Scientist: The target is a bacterial PqqD family protein, with this sequence: MFAWEGTPSRKQGVWLRQVGDENAVYDPTHEAVHLLNDTALAIWDLCDGGTRPDEMVGAICQLTGLPIDVVSEDVERILTEFDSAHLVVWPVASG

The starting design is an 82-residue minibinder: MSSKELAERLEDFLANDFEKITDIEKLEDVVLEAVIFLNKRGKIPLVKEPVRELAKAETKEEIREIIEELIEILKEEEEEEQ

Backbone model:
């Protein structure tokens, strides 16, 4: 389970590719391709090692106008999916 | 589009268009299109070898071989869709 205090970074060795109308993360090390919808793409872009998940929520709320509880749920779900698929690395945080 | 229709498109691509394309990335995108098609249908185990092979491919001929493999995978999936 990830911690809301960390700043996740995209793992080295994976690439975002646009193939037709699809956005996909190509991960040859895990022999996988992961499709990202628009929300997941935005979160993927924010996984730069310098953005906390609460900051991601704020940015997406500003961009979309959606309620904060909806965006928080999406960010948590999508980051959990990224972590489970081994697409991001987290600094370990205690606290 | 069905798995048979995509397999036929890829066969036509190999016969008519493949030799004309010099940009390896465009050829890689053809492979990834078929991988995405299979992923959308829940067939993720079938794409593992093609994805691994694509990461190692350095020549057009290696990419042709991957496309040929994907054609065979797509033909087998058509039988299950029936």
């Amino acid at each position: 389970m990830f911690a809301w205090e960390g700043t996740p970074s995209r793992k080295q060795g994976v690439w975002l590719r646009q193939v037709g109308d699809e956005n996909a993360v190509y991960d040859p090390t895990h022999e996988a391709v992961h499709l990202l919808n628009d929300t997941a793409l935005a979160i993927w872009d924010l996984c730069d090692g310098g953005t906390r998940p609460d900051e991601m929520v704020g940015a997406i709320c500003q961009l979309t106008g959606l309620p904060i509880d909806v965006v928080s749920e999406d960010v948590e779900r999508i980051l959990t999916e990224f972590d489970s698929a081994h697409l991001v690395v987290w600094p370990v945080a205690s606290g | 589009m069905s798995s048979k229709e995509l397999a036929e498109r890829l066969e036509d691509f190999l016969a008519n268009d493949f030799e004309k394309i010099t940009d390896i990335e465009k050829l890689e995108d053809v492979v990834l299109e078929a991988v995405i098609f299979l992923n959308k249908r829940g067939k993720i185990p079938l794409v593992k070898e093609p994805v691994r092979e694509l990461a190692k491919a350095e020549t057009k001929e290696e990419i042709r071989e991957i496309i040929e493999e994907l054609i065979e995978i797509l033909k087998e999936e058509e039988e299950e869709e029936q």

How does it sit on the target?

Colleague: All structures and binding effects here are predictions, with no binder made or tested. Helices 2 and 3 of the binder lie against the target's strands. On helix 2, E28 and D29 form salt bridges with target R17, and K40 forms one with target E22. Binder L32, V35 and I36 cover a largely hydrophobic patch that includes target V19, Y26, V33 and L35. From helix 3, V51 and L54 meet target Y26, while K48 and R52 meet target E31.

Scientist: The first trial combines E28L, N39F and L54W in the binder. What happens?

Colleague: Computed binding goes down, and no reliable pose emerges. The mutations remove side chains that salt-bridge target R17 and hydrogen-bond to the backbone of target V33, and add bulk beside target Y26. Any of these could be responsible. The starting design remains the parent sequence, the best so far, on which each trial builds.

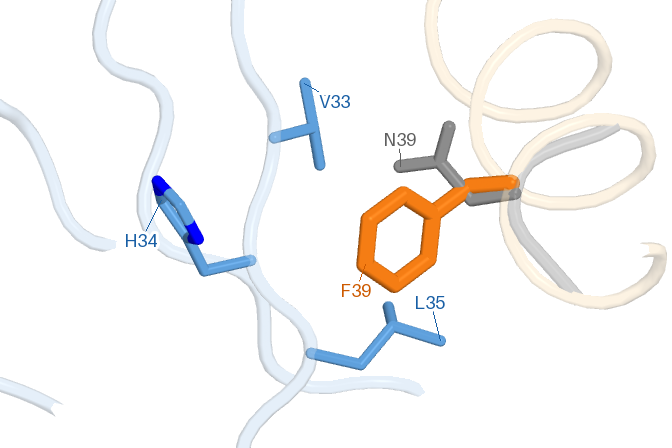
N39F laid onto the earlier pose, with the old side chain gray, the new one orange and target V33, H34 and L35 blue. The close-ups each come from a single predicted structure, whose polar contacts are dashed; some don't hold up in repeat predictions, and the text doesn't count them.

Scientist: What about K40G, on helix 2?

Colleague: It is computed to be unfavorable and is dropped. Lysine pairs with target E22 and rests against target L35. Glycine can do neither and may loosen the helix, though the variant's placement is uncertain.

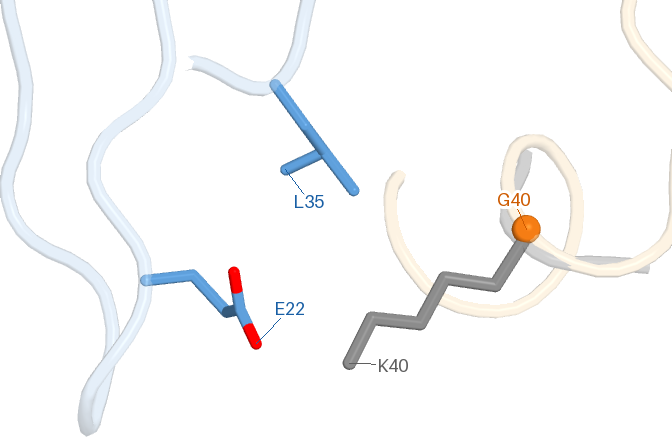
K40G with target E22 and L35.

Scientist: And E25N, earlier in that helix?

Colleague: Computed binding is about unchanged, so the parent sequence stays. The glutamate only grazes target R17, so there may be little to lose, but the asparagine variant cannot be placed with confidence.

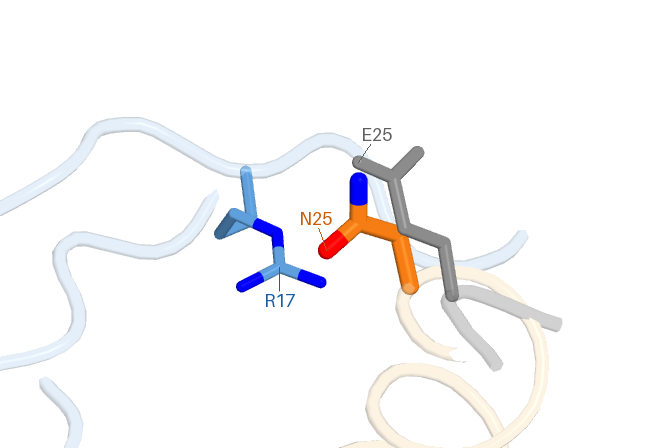
E25N with target R17.

Scientist: How do E28Q and V51L fare together?

Colleague: They outperform the parent sequence in silico, and both carry forward. Binder Q28 trades the salt bridge with target R17 for a hydrogen bond and lies against target W15. Binder L51 keeps valine's contacts with target Y26 and E31 and also reaches A32 and V33. Binder E25 settles against R17 too. Fuller packing may explain the gain, but this trial doesn't separate the mutations.

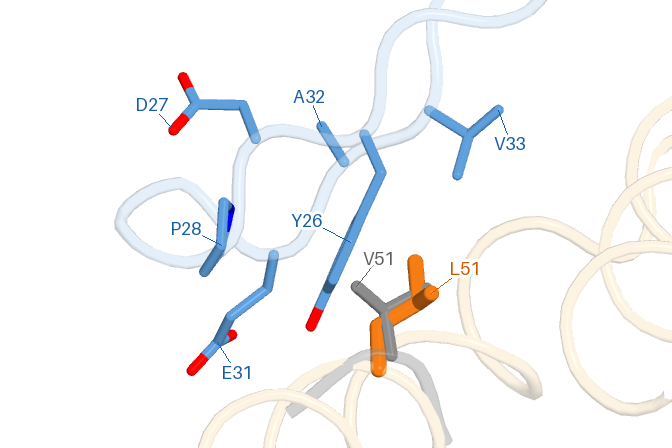
V51L with target Y26, E31, A32 and V33.

Scientist: What does N39Q do?

Colleague: Computed binding goes up, and the mutation is kept. In the parent sequence, this helix 2 asparagine now scarcely reaches target V33. Glutamine, one carbon longer, hydrogen-bonds to that residue's backbone and packs against it, so reach probably matters. Meanwhile, binder K48 replaces R52 in packing against target E31.

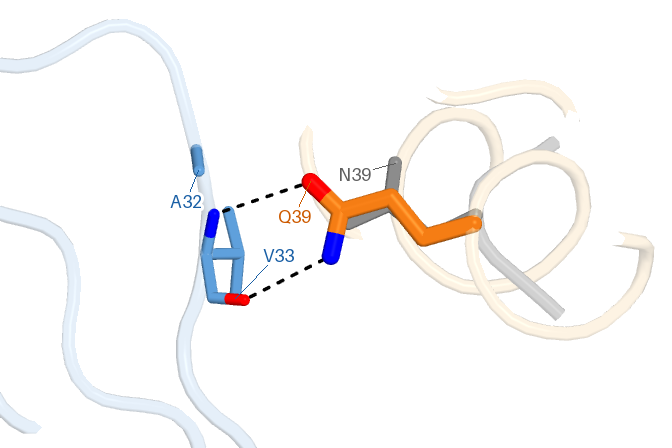
N39Q with target A32 and V33.

Scientist: And L32N with L51Q?

Colleague: The pair is computed to be strongly unfavorable and is discarded. Both leucines lie against target Y26, one from each helix. The variant has no dependable pose, but polar amides probably cover that aromatic ring poorly. Neither mutation can be blamed alone.

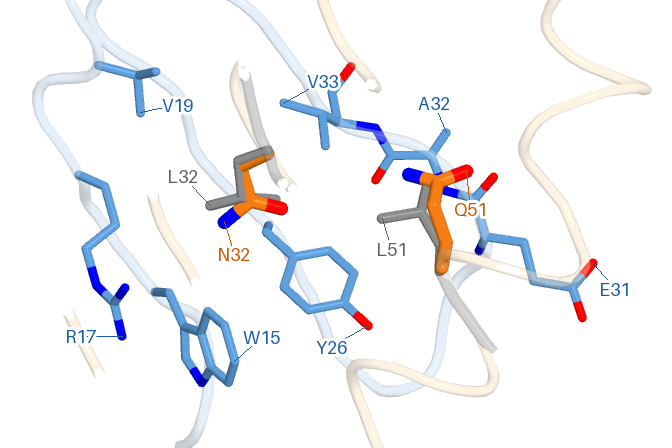
L32N and L51Q laid onto the earlier pose, with target R17, Y26, E31, A32 and V33.

Scientist: What comes of E25I?

Colleague: Computed binding goes down sharply, so glutamate stays. It lies against target R17 in the parent sequence, while the variant's position is unresolved. A branched, nonpolar side chain may be a poor neighbor for that charged residue.

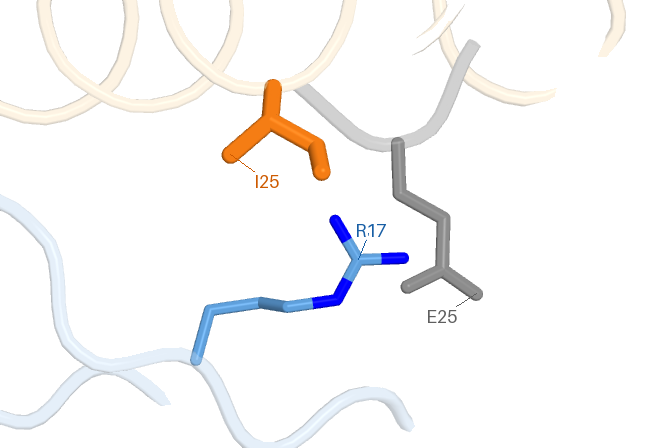
E25I laid onto the earlier pose, beside target R17.

Scientist: What about the reversion Q28E?

Colleague: It underperforms in silico, and glutamine is retained. Glutamate still touches target W15 and restores the salt bridge with R17, but binder L32 loses its packing with target R17 and Y26, as does binder V35 with target V33. Here, a salt bridge appears to be worth less than a neutral hydrogen bond.

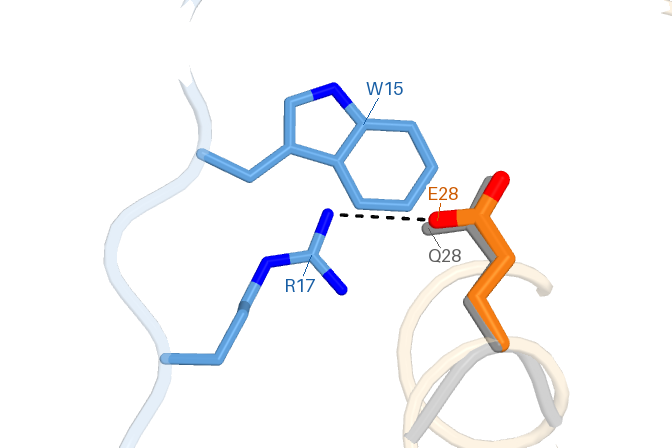
Q28E with target W15 and R17.

Scientist: And its neighbor, D29N?

Colleague: Computed binding holds about level, and the mutation is not adopted. Asparagine replaces the salt bridge to target R17 with a hydrogen bond and packs against target R17 and V19. The gains and losses may cancel.

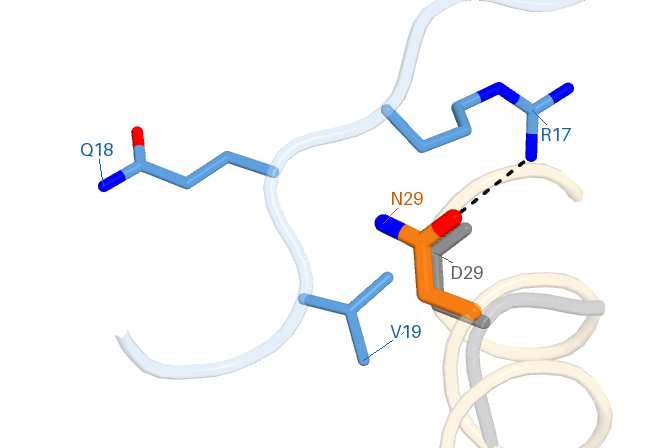
D29N with target R17, Q18 and V19.

Scientist: How does E33I do, a turn further along?

Colleague: It is computed to be unfavorable, so the parent sequence stands. Both side chains rest on target V19, and the contacts don't explain the difference.

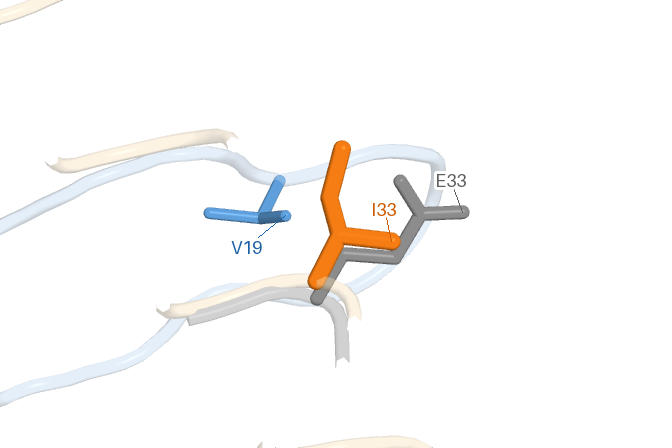
E33I with target V19.

Scientist: What happens with E25R?

Colleague: It outperforms in silico and joins the parent sequence. Arginine keeps the packing against target R17 and adds a backbone hydrogen bond with it. Two positive charges now sit close together, but the contacts apparently outweigh the repulsion.

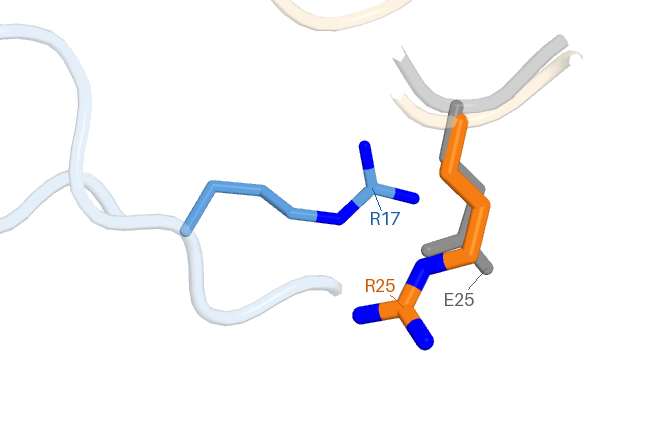
E25R with target R17.

Scientist: And R25L?

Colleague: Computed binding goes down steeply, and arginine stays. No trustworthy pose shows what becomes of the contacts with target R17. With asparagine tolerated earlier and both isoleucine and leucine costly, this position seems to need a polar group.

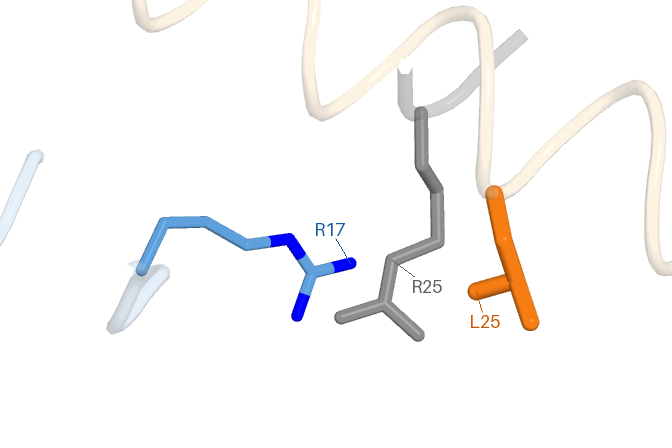
R25L with target R17.

Scientist: What does L54R do on helix 3?

Colleague: It underperforms by a wide margin in silico and is set aside. Leucine lies against the rings of target W15 and Y26. Arginine may bring charge where nonpolar packing is needed, although its own contacts cannot be assigned.

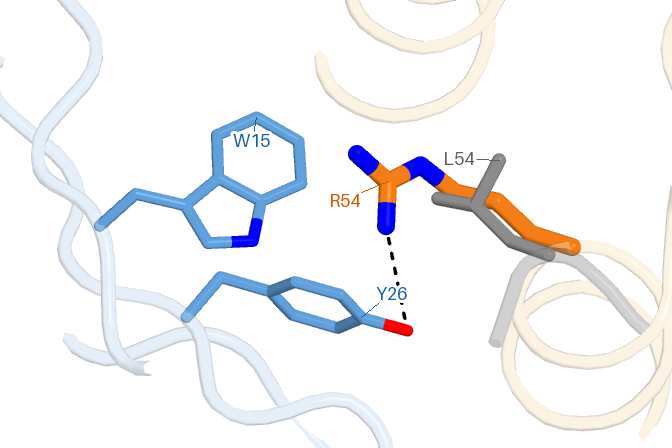
L54R with target W15 and Y26.

Scientist: How about A55G with Q82N?

Colleague: Together they are computed to be roughly neutral, so neither is taken up. On helix 3, glycine exchanges alanine's contact with target P28 for a backbone hydrogen bond with target Y26, while binder V35 loses touch with target V33. That may be an even trade. Position 82, at the binder's tail, has no lasting target contact either way.

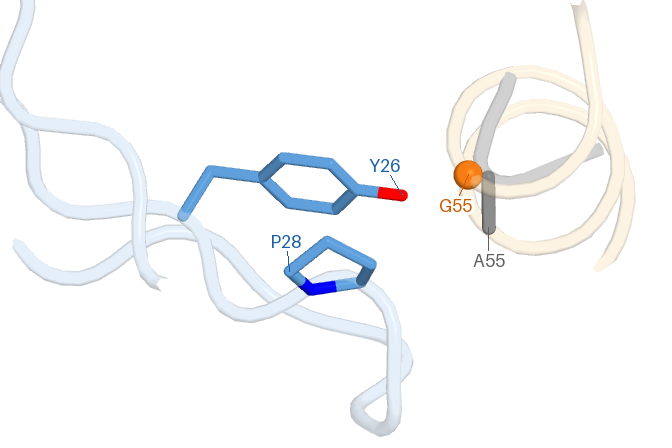
A55G with target Y26 and P28.

Scientist: What does Q28E do now that the binder carries R25?

Colleague: It is computed to be strongly unfavorable, and Q28 remains. Again glutamate keeps the contact with target W15 and turns the hydrogen bond to R17 into a salt bridge. Those contacts don't account for the size of the drop, but glutamine is preferred in both backgrounds.

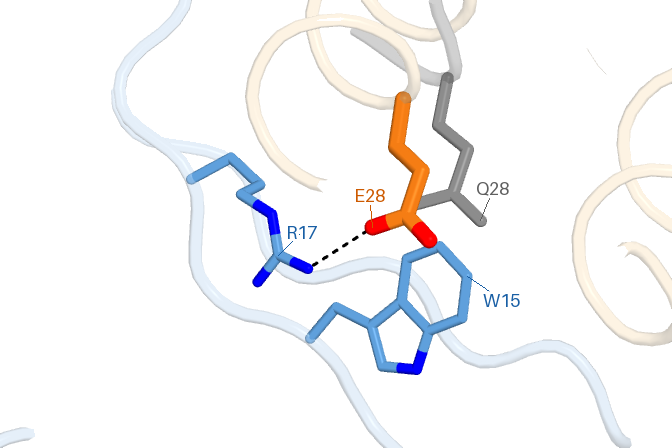
Q28E with target W15 and R17.

Scientist: And L51R?

Colleague: Computed binding goes down, so leucine stays. Arginine keeps the backbone hydrogen bond with target Y26 and adds a bond to the backbone of target E31, but stops packing against Y26 and A32. Binder A55 gains a backbone bond with Y26, while binder Q39 loses its hold on target V33 and K48 its packing with target E31. The new bonds apparently don't repay those losses.

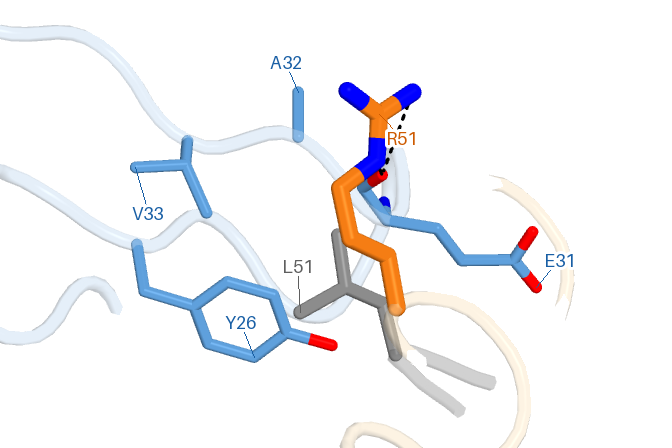
L51R with target Y26, E31, A32 and V33.

Scientist: What about D29N, A55G and E80L together?

Colleague: The combination outperforms in silico and becomes the parent sequence. Binder N29 hydrogen-bonds to target R17 in place of the salt bridge, and G55 swaps contact with target P28 for a backbone bond with target Y26. Position 80, on helix 4, makes no steady contact before or after. Binder L32 gains target V19 and R25's charge is no longer close to R17, though binder I36 and Q39 lose packing with target V33. Eased repulsion may help, but no single mutation earns the credit, and D29N and A55G each appear in earlier neutral trials.

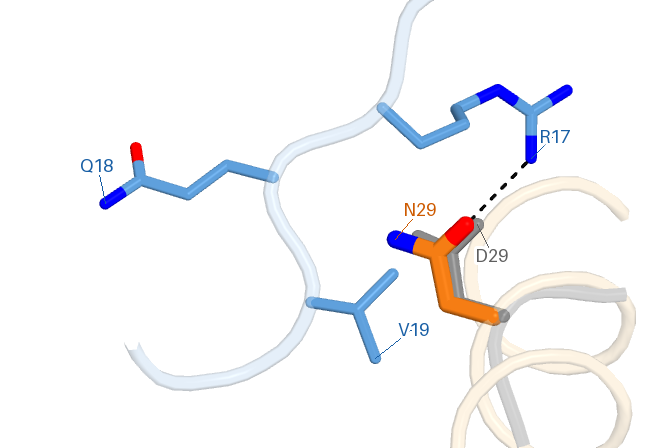
D29N with target R17, Q18 and V19.

Scientist: And N29F?

Colleague: Computed binding goes down a long way, and asparagine is kept. Phenylalanine's side chain cannot supply the hydrogen bond to target R17 and may be too bulky there, though the variant has no clear pose to confirm this.

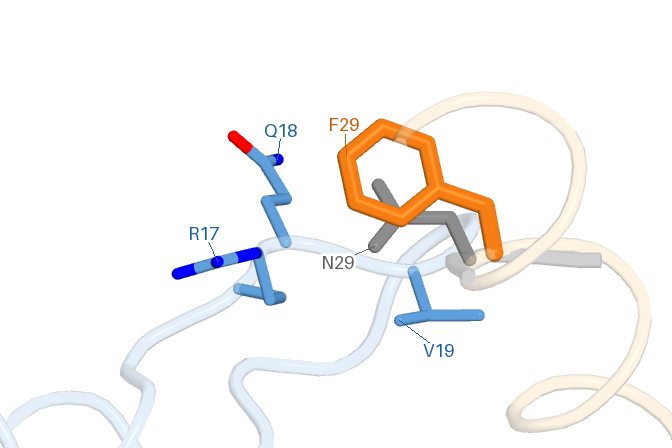
N29F with target R17, Q18 and V19.

Scientist: Which design is best overall?

Colleague: The one carrying E25R, E28Q, D29N, N39Q, V51L, A55G and E80L. It far outperforms the starting design in silico, and its interface is predicted with confidence: MSSKELAERLEDFLANDFEKITDIRKLQNVVLEAVIFLQKRGKIPLVKEPLRELGKAETKEEIREIIEELIEILKEEEELEQ

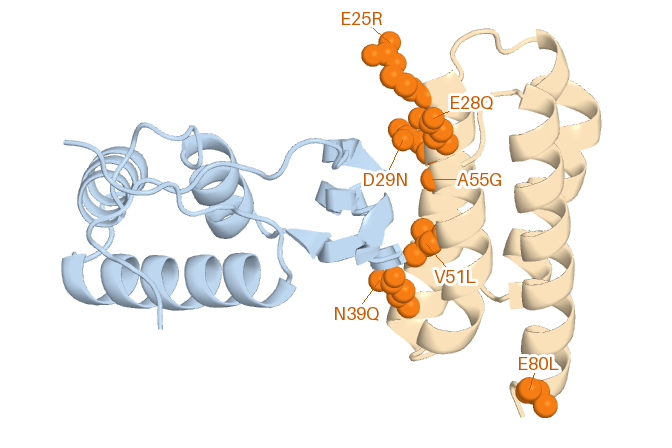
The whole final complex, with the target pale blue, the binder pale orange and side chains that differ from the start as orange spheres.

Scientist: So what does this target want from a binder?

Colleague: The predictions favor a hydrophobic center, with leucines at binder positions 32, 51 and 54 around target Y26, and I36 against target V19 and L35. Around target R17 they favor polar partners that need not be acidic: arginine at 25, glutamine at 28, and a small polar residue such as asparagine at 29. They also favor glutamine at 39 to reach the backbone of target V33, and lysine at 40 to pair with target E22. Binder K48 and R52 engage target E31, though neither is varied.

They disfavor aliphatic side chains at 25, glutamate at 28, phenylalanine at 29, isoleucine at 33, glycine at 40, and polar or charged replacements for the central leucines.